# Designing a nanobody for an acidic surface

How does a binder grip a surface crowded with negative charge? Carboxylates give up their water reluctantly, so any that become buried need hydrogen bonds or countercharges, while the nonpolar patches between them need close packing. Our target, a DUF6894 domain-containing protein from an unclassified Rhizobium, poses this problem across helix, strand and loop. The structures and binding effects discussed here are all computed predictions, with no measurement behind them.

Target sequence, possibly one domain of the protein: MARYFFHIREDDQIEEDLEGIDLPNLAAVQEEALQAAREIVAELVVQGEQIGKKRFEIVDENGDIIAVYPISAVVK

Starting nanobody: EVQLVESGGGLVQPGGSLRLSCAASGGTGRIYSMGWFRQAPGKEREFVAAIRLRSGRTAYADSVKGRFTISADNSKNTAYLQMNSLKPEDTAVYYCAKRAILGDYDWGQGTLVTVSS

Modelled complex:
Amino acid sequence: MARYFFHIREDDQIEEDLEGIDLPNLAAVQEEALQAAREIVAELVVQGEQIGKKRFEIVDENGDIIAVYPISAVVK
Amino acid sequence: EVQLVESGGGLVQPGGSLRLSCAASGGTGRIYSMGWFRQAPGKEREFVAAIRLRSGRTAYADSVKGRFTISADNSKNTAYLQMNSLKPEDTAVYYCAKRAILGDYDWGQGTLVTVSS
């Protein structure tokens, strides 16, 4: 179990995750990122907004970026 | 406008228990997470616990792991923080926080928890 922070970055702007999620391994991190990205895309559609270049930057407790996932990757 | 209704604070002896509640109402969009941050006098606000409402996944600060449990009732947009084995260092104002799937955090007014003999 470690805590991972799912920040959302688009160009120079970042939406910080102040809470994180405790997850057991990197496979769980990828699964959570996919689930969260689907929720984000659905809400963008409901609000009439574009996905743009939004991406997850996933950071561990040490501040290291361990993964980056484009949010648009769920729409294929 | 988002409203966060907090309850459950108070004075308790070391080793005691309290349960905080936070109900979110108003606002637009779906809720991503609910949780608590706390601020002791003279200190910066710090993260305590949070829960993702859809997945039920949680996060805890190291200082509260094993003692605090966060849960949620999605049908009521309500989160609960069960605080057991309370210590004097848990004394703080506890702020409920809610994050929509799109957007920033909304914060409650705070609930004082005092742990003292």

Numbering runs sequentially along each chain and follows no antibody scheme. At the start, the binder's CDR2 loop meets target Ile21, Asp22 and Leu23 on a strand, and Glu32 and Glu39 on a helix. CDR3 lies farther along that helix, while residues from the framework and all three CDRs surround target Leu18 and Glu19 on a loop. Each step mutates the binder and is compared with the baseline, the best design so far.

## CDR3 and its neighbors

Step 1, Ala50Ser/Ile101Leu/Tyr105Glu, is predicted to destabilize the complex severely. No reliable pose emerges, so the new contacts are unknown. Ala50 and Tyr105 originally pack against target Glu19, and Ile101 against the helix. Replacing an aromatic ring with a carboxylate near Glu19 is a plausible liability, though any of the mutations could contribute.

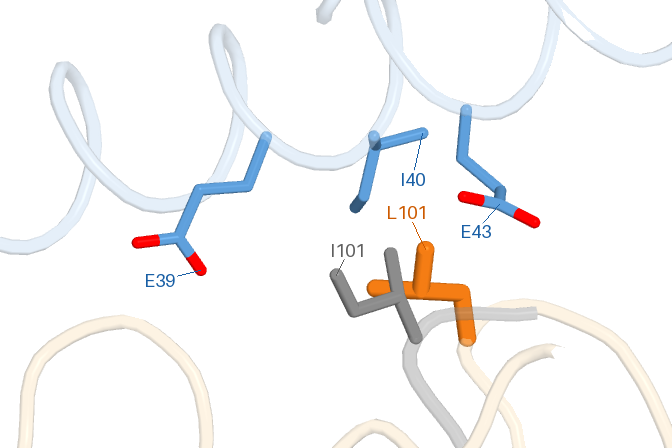
Ile101Leu beside target Glu39, Ile40 and Glu43, with the old side chain gray, the new one orange and target residues blue. Here and below, any dashes link polar atoms that lie close in one sampled model; the text goes by what most predictions agree on, which may be fewer bonds.

With Ala100Ser, step 2, the modelled interface improves, and this design becomes the baseline. Neither side chain touches the target consistently. Elsewhere, binder Tyr32 gains a hydrogen bond to target Glu32, Arg54 a salt bridge to Glu39, and Arg99 a hydrogen bond to the Phe6 backbone, although Tyr60 loses its bond to Asp22. The serine may act indirectly, through the shape of CDR3.

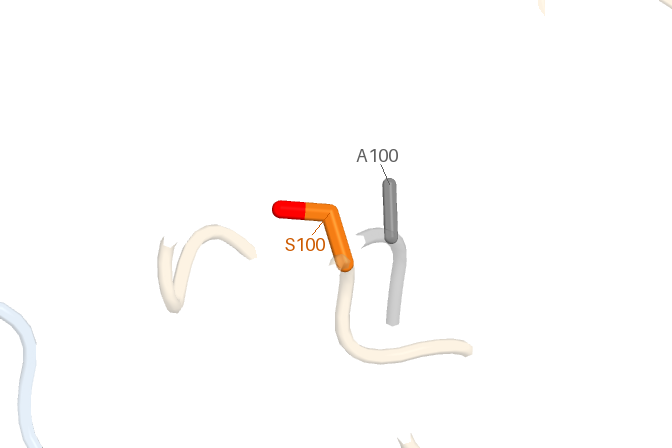
Ala100Ser, with no target residue near enough to draw.

Step 3 introduces Ile101Tyr/Asp104Arg/Tyr105Thr, and the modelled interface deteriorates sharply. Tyr101 still packs on target Glu39 and Ile40, and position 104 still only grazes Glu15. Thr105, however, gives up the tyrosine's packing on target Leu18 and Glu19 and its hydrogen bond to the Leu18 backbone, probably because it is too short. Binder Arg99 also loses its bonds to the target backbone.

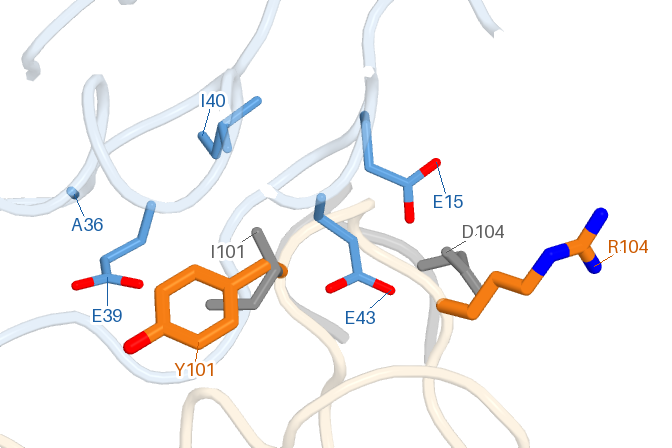
Ile101Tyr/Asp104Arg with target Glu15, Ala36, Glu39, Ile40 and Glu43.

For step 4, Thr28Gly/Arg52Gln/Tyr105Arg, the prediction is strong destabilization. Position 28 remains peripheral. Arg105 keeps contact with target Leu18 and forms a salt bridge to Glu19, but binder Ser33 loses its hydrogen bond to that glutamate. Neutral Gln52 replaces salt bridges to target Glu32 and Glu39 with a hydrogen bond to Glu32. A new ion pair apparently cannot offset these losses.

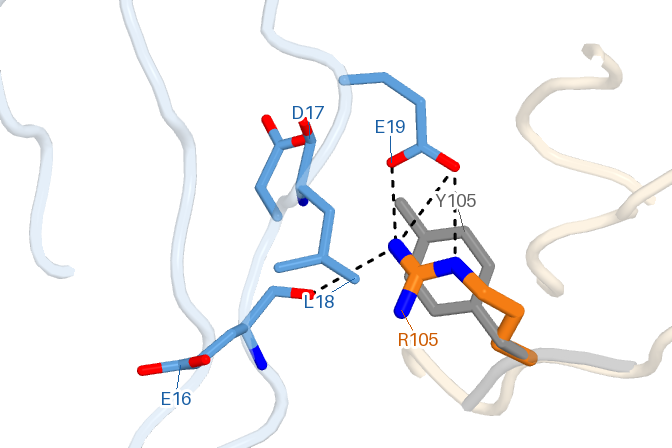
Tyr105Arg beside target Glu16, Asp17, Leu18 and Glu19.

## Around the target's loop and helix

In step 5, Ser33Gln, the modelled interface deteriorates. The serine hydrogen-bonds to target Glu19, whereas the longer glutamine packs against it and bonds to the Gly20 backbone instead. Although binder Tyr105 picks up a bond to Glu19, the result suggests that a short hydroxyl side chain fits here better.

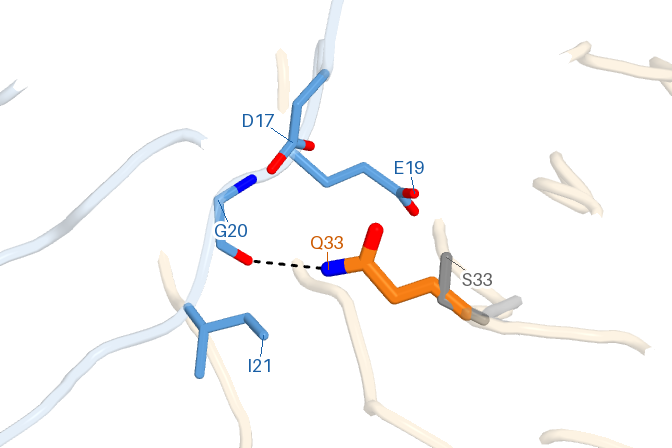
Ser33Gln with target Asp17, Glu19, Gly20 and Ile21.

Step 6, Arg30Ser/Ile101Tyr/Leu102Gly, is predicted to destabilize the complex greatly. Ser30 bonds to target Glu43, which the arginine only brushed, and Tyr101 adds a hydrogen bond to Glu39. Gly102 has no side chain to replace the leucine's packing on target Glu43 and Leu44. Exposed hydrogen bonds compete with water and may be poor compensation for lost nonpolar contact.

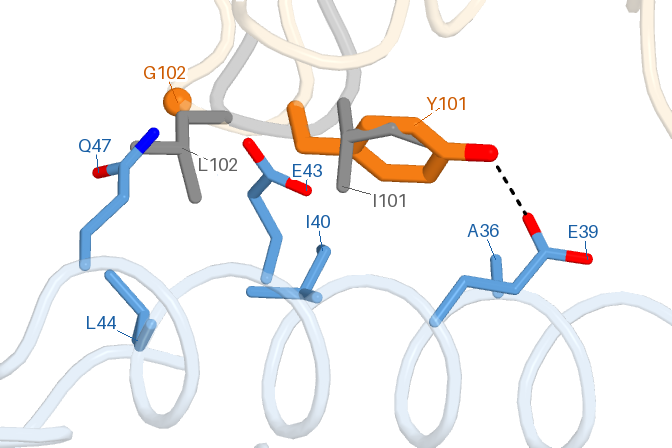
Ile101Tyr/Leu102Gly along target Ala36, Glu39, Ile40, Glu43, Leu44 and Gln47.

Gly103Arg stands alone in step 7, and the modelled interface deteriorates badly. Where glycine made only glancing contact, arginine packs on target Ile8 and Glu15 and bonds to the Phe6 backbone. Binder Arg99 loses its own bonds to the Phe6 and Glu15 backbones, leaves Asp17 and pairs with Glu19. The newcomer seems to displace a well-placed neighbor, so even a complementary charge can be costly.

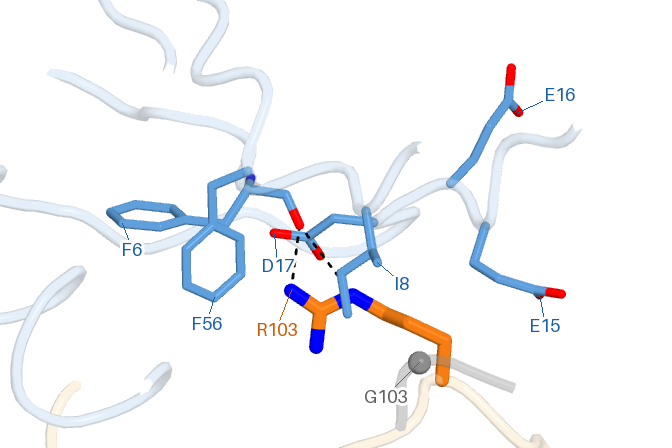
Gly103Arg among target Phe6, Ile8, Glu15, Glu16, Asp17 and Phe56.

Strong destabilization is predicted for step 8, Arg54Ser/Ile101Tyr/Asp104Arg. Arg104 forms a salt bridge to target Glu15, but Ser54 gives up the arginine's contacts with Gln35 and Glu39. Tyr101 keeps its place on the helix, while neighboring Leu102 loses contact with target Glu43. Tyr101 has now appeared in three poor designs, so its bulk is suspect, although it is never tested alone.

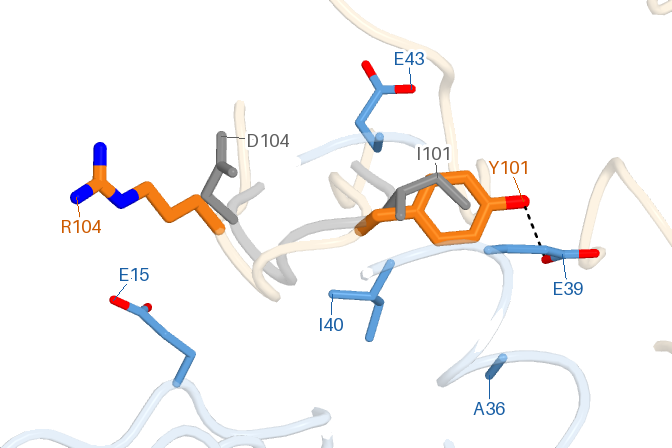
Ile101Tyr/Asp104Arg near target Glu15, Ala36, Glu39, Ile40 and Glu43.

## The rim of the site

Step 9, Arg30His/Ser33Thr/Asp104Glu, leaves the modelled interface about as good as before, and the baseline stays. His30 packs on and bonds to target Glu39, which the arginine only skirted, while Glu104 brings its negative charge close to Glu15. These effects may cancel. Thr33 preserves the hydrogen bond to target Glu19, consistent with a preference for a small hydroxyl group.

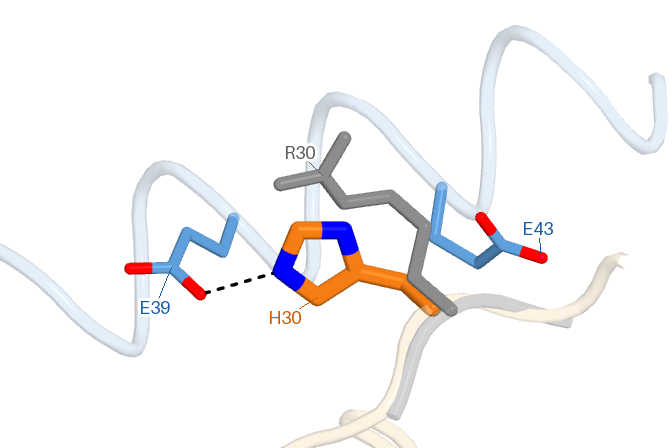
Arg30His beside target Glu39 and Glu43.

Leu53Trp/Ser100Ala/Asp104Asn, step 10, is predicted to have little net effect and is not carried forward. None of the new side chains holds a steady target contact. With alanine back at 100, the bonds gained in step 2 disappear, while binder Tyr32 gains packing on target Ala36, Arg52 packs on Ile21, and Arg57 pairs with Glu31. These gains may balance the loss.

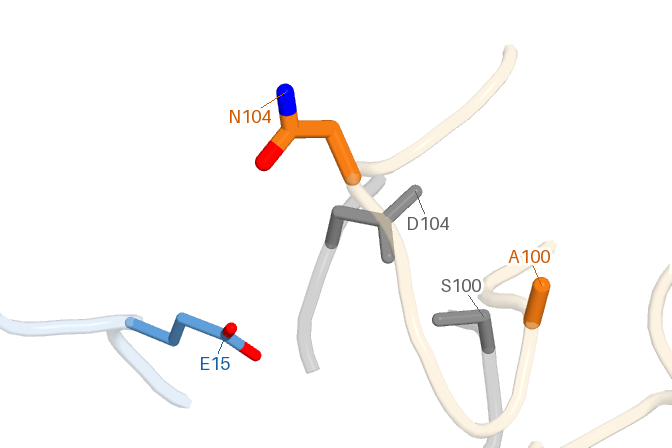
Asp104Asn and Ser100Ala, with target Glu15.

## CDR2 and the small residues nearby

In step 11, Arg52Tyr/Arg54Ser/Leu102Gly, the modelled interface deteriorates steeply. Tyr52 turns toward target Glu19, Gly20 and Ile21, abandoning the salt bridges to Glu32 and Glu39. Ser54 holds Glu39 by a hydrogen bond only, and Gly102 again leaves Glu43 and Leu44. Losing both ionic and nonpolar contacts along the helix is the likely cost.

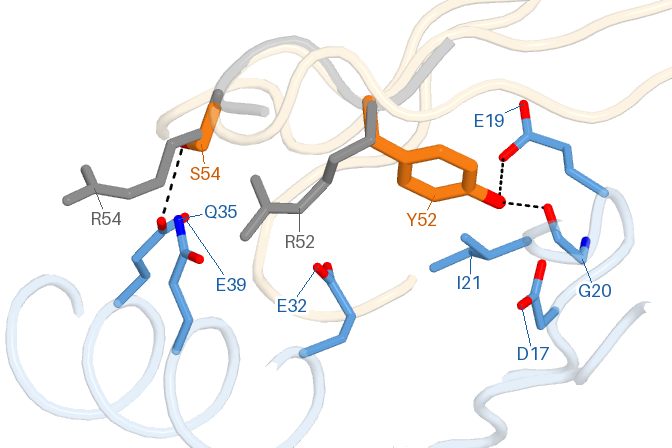
Arg52Tyr/Arg54Ser with target Asp17, Glu19, Gly20, Ile21, Glu32, Gln35 and Glu39.

Step 12 combines Gly35Ala/Arg57Tyr/Ala59Tyr and is predicted to destabilize the complex heavily. Position 35 stays at the margin of target Glu19. Tyr57 loses the arginine's packing on Ile21 and Leu23, and Tyr59 exchanges contact with Arg3 for a bond to Glu19. Binder framework residues Phe37 and Phe47 also lose packing, suggesting that the added bulk shifts the whole nanobody.

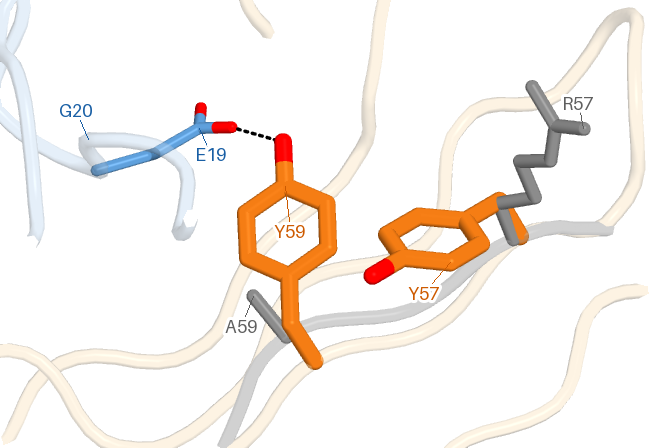
Ala59Tyr and Arg57Tyr with target Glu19 and Gly20, the old binder laid onto the new pose.

With Ser33Tyr/Arg57Lys/Gly103Thr, step 13, the modelled interface deteriorates drastically. There is no dependable pose from which to read contacts. Lysine keeps the charge at 57, but the other mutations enlarge Ser33, a partner of target Glu19, and Gly103. Steps 5 and 7 suggest that both positions resist enlargement.

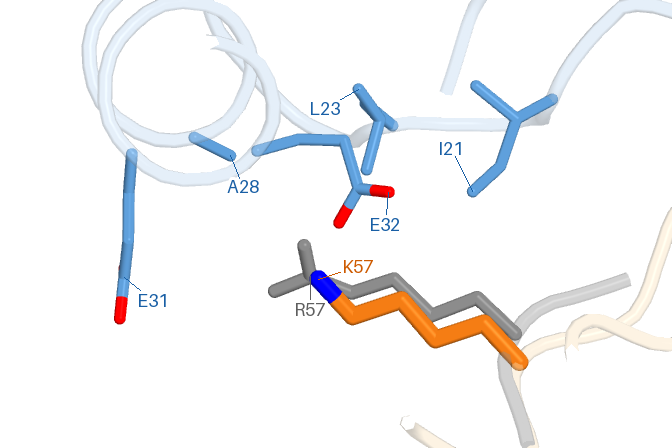
Arg57Lys near target Ile21, Leu23, Ala28, Glu31 and Glu32.

Step 14, Asp104Gly, is predicted to leave stability essentially unchanged, so the baseline remains. The aspartate hardly reaches target Glu15, and glycine makes a backbone hydrogen bond to it. Since removing the side chain matters so little, it probably contributes little.

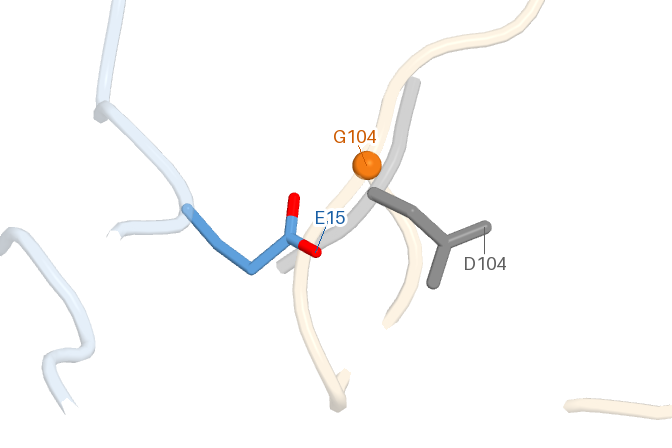
Asp104Gly beside target Glu15.

## Between the target's strands and helix

Step 15, Arg54Ser/Arg57Asn/Thr58Tyr, is predicted to stabilize the complex and becomes the baseline. Ser54 trades a salt bridge for a hydrogen bond to target Glu39. Asn57 retains packing on Ile21 and Leu23 and bonds to Glu32, as binder Ser55 now does too. Position 58 keeps its backbone pairing with target Asp22. Compact polar groups may organize around Glu32 better than clustered arginines, though no mutation is isolated. Evidently Arg54Ser, also present in steps 8 and 11, can be accommodated.

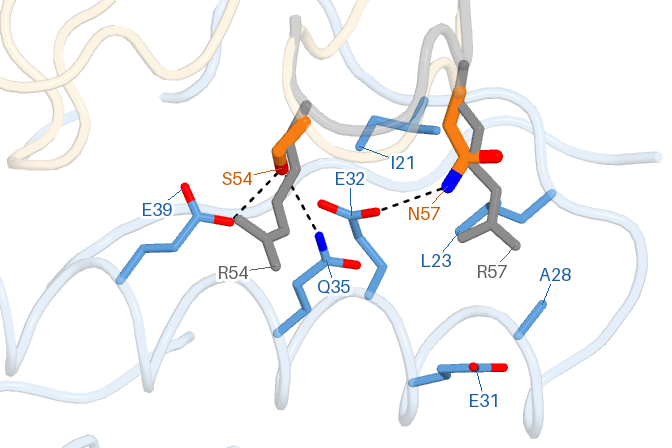
Arg57Asn/Arg54Ser with target Ile21, Leu23, Ala28, Glu31, Glu32, Gln35 and Glu39.

In step 16, Tyr32Phe/Ser54Ile/Tyr58Phe, the modelled interface improves, giving a new baseline. Phe32 packs on target Phe6, Ile21 and Ala36, which the tyrosine only grazed. Ile54 replaces a hydrogen bond with packing on Gln35 and Glu39, and Phe58 preserves the backbone pairing with Asp22. Shedding hydroxyls plausibly permits closer nonpolar contact, since even glutamate and glutamine offer methylene groups to pack against.

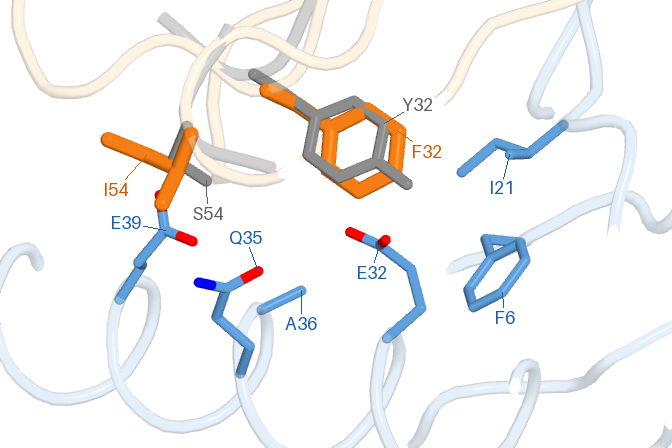
Tyr32Phe/Ser54Ile with target Phe6, Ile21, Glu32, Gln35, Ala36 and Glu39.

Step 17, Gly35Thr/Ile101Val/Gly103Lys, is predicted to destabilize the complex markedly. Thr35 gains packing and a hydrogen bond at target Glu19, Val101 keeps the isoleucine's partners, and Lys103 merely skims Glu15. Elsewhere, binder Phe32 loses target Ile21, and Arg30 loses Glu39 and Ala42. Filling the two glycine positions may disturb the fit, though the contacts do not single out a cause.

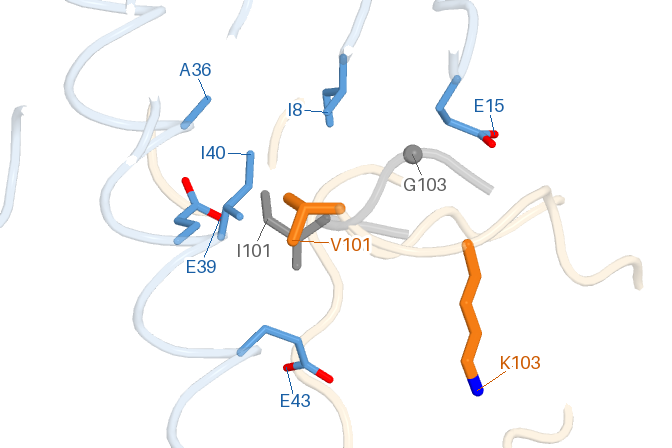
Ile101Val/Gly103Lys with target Ile8, Glu15, Ala36, Glu39, Ile40 and Glu43.

## What this target asks of a binder

The best design comes from step 16 and carries Tyr32Phe/Arg54Ile/Arg57Asn/Thr58Phe/Ala100Ser. Its interface is modelled with confidence, and its predicted binding is far better than that of the start.

Final nanobody: EVQLVESGGGLVQPGGSLRLSCAASGGTGRIFSMGWFRQAPGKEREFVAAIRLISGNFAYADSVKGRFTISADNSKNTAYLQMNSLKPEDTAVYYCAKRSILGDYDWGQGTLVTVSS

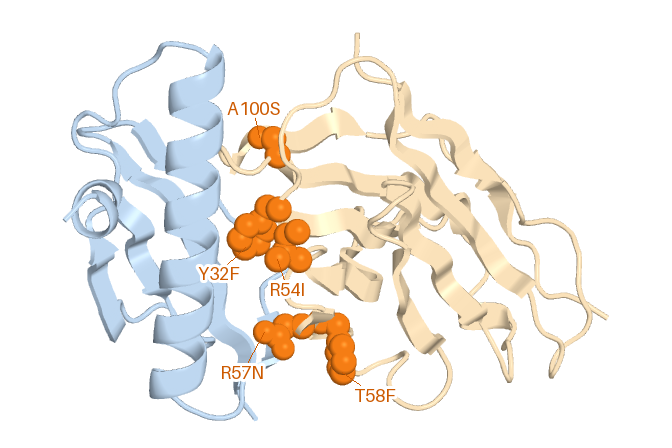
The final complex, with the target pale blue, the binder pale orange and side chains that differ from the start as orange spheres.

The predictions favor nonpolar packing combined with a few precisely placed charges. On the binder, Phe32 covers target Phe6, Ile21 and Ala36, while Ile54, Ile101 and Leu102 line the helix. Arg52 pairs with target Glu32 and Glu39, supported at Glu32 by the compact polar Ser55 and Asn57. Arg99 holds target Asp17 and nearby backbone, perhaps helped indirectly by Ser100, and position 58 pairs its backbone with Asp22. Around target Leu18 and Glu19, the favored arrangement is a small hydroxyl at binder position 33 and the aromatic Phe37, Phe47 and Tyr105.

The predictions argue against glutamine at 33 and arginine at 103, both tested alone. Evidence from combined mutations also discourages enlarging Gly35 or Ala59, placing tyrosine at 101, or replacing Arg52, Leu102 or Tyr105. Position 104 tolerates several substitutions. Despite the target's acidity, extra positive charge is no general remedy: the favored design has fewer arginines than the start.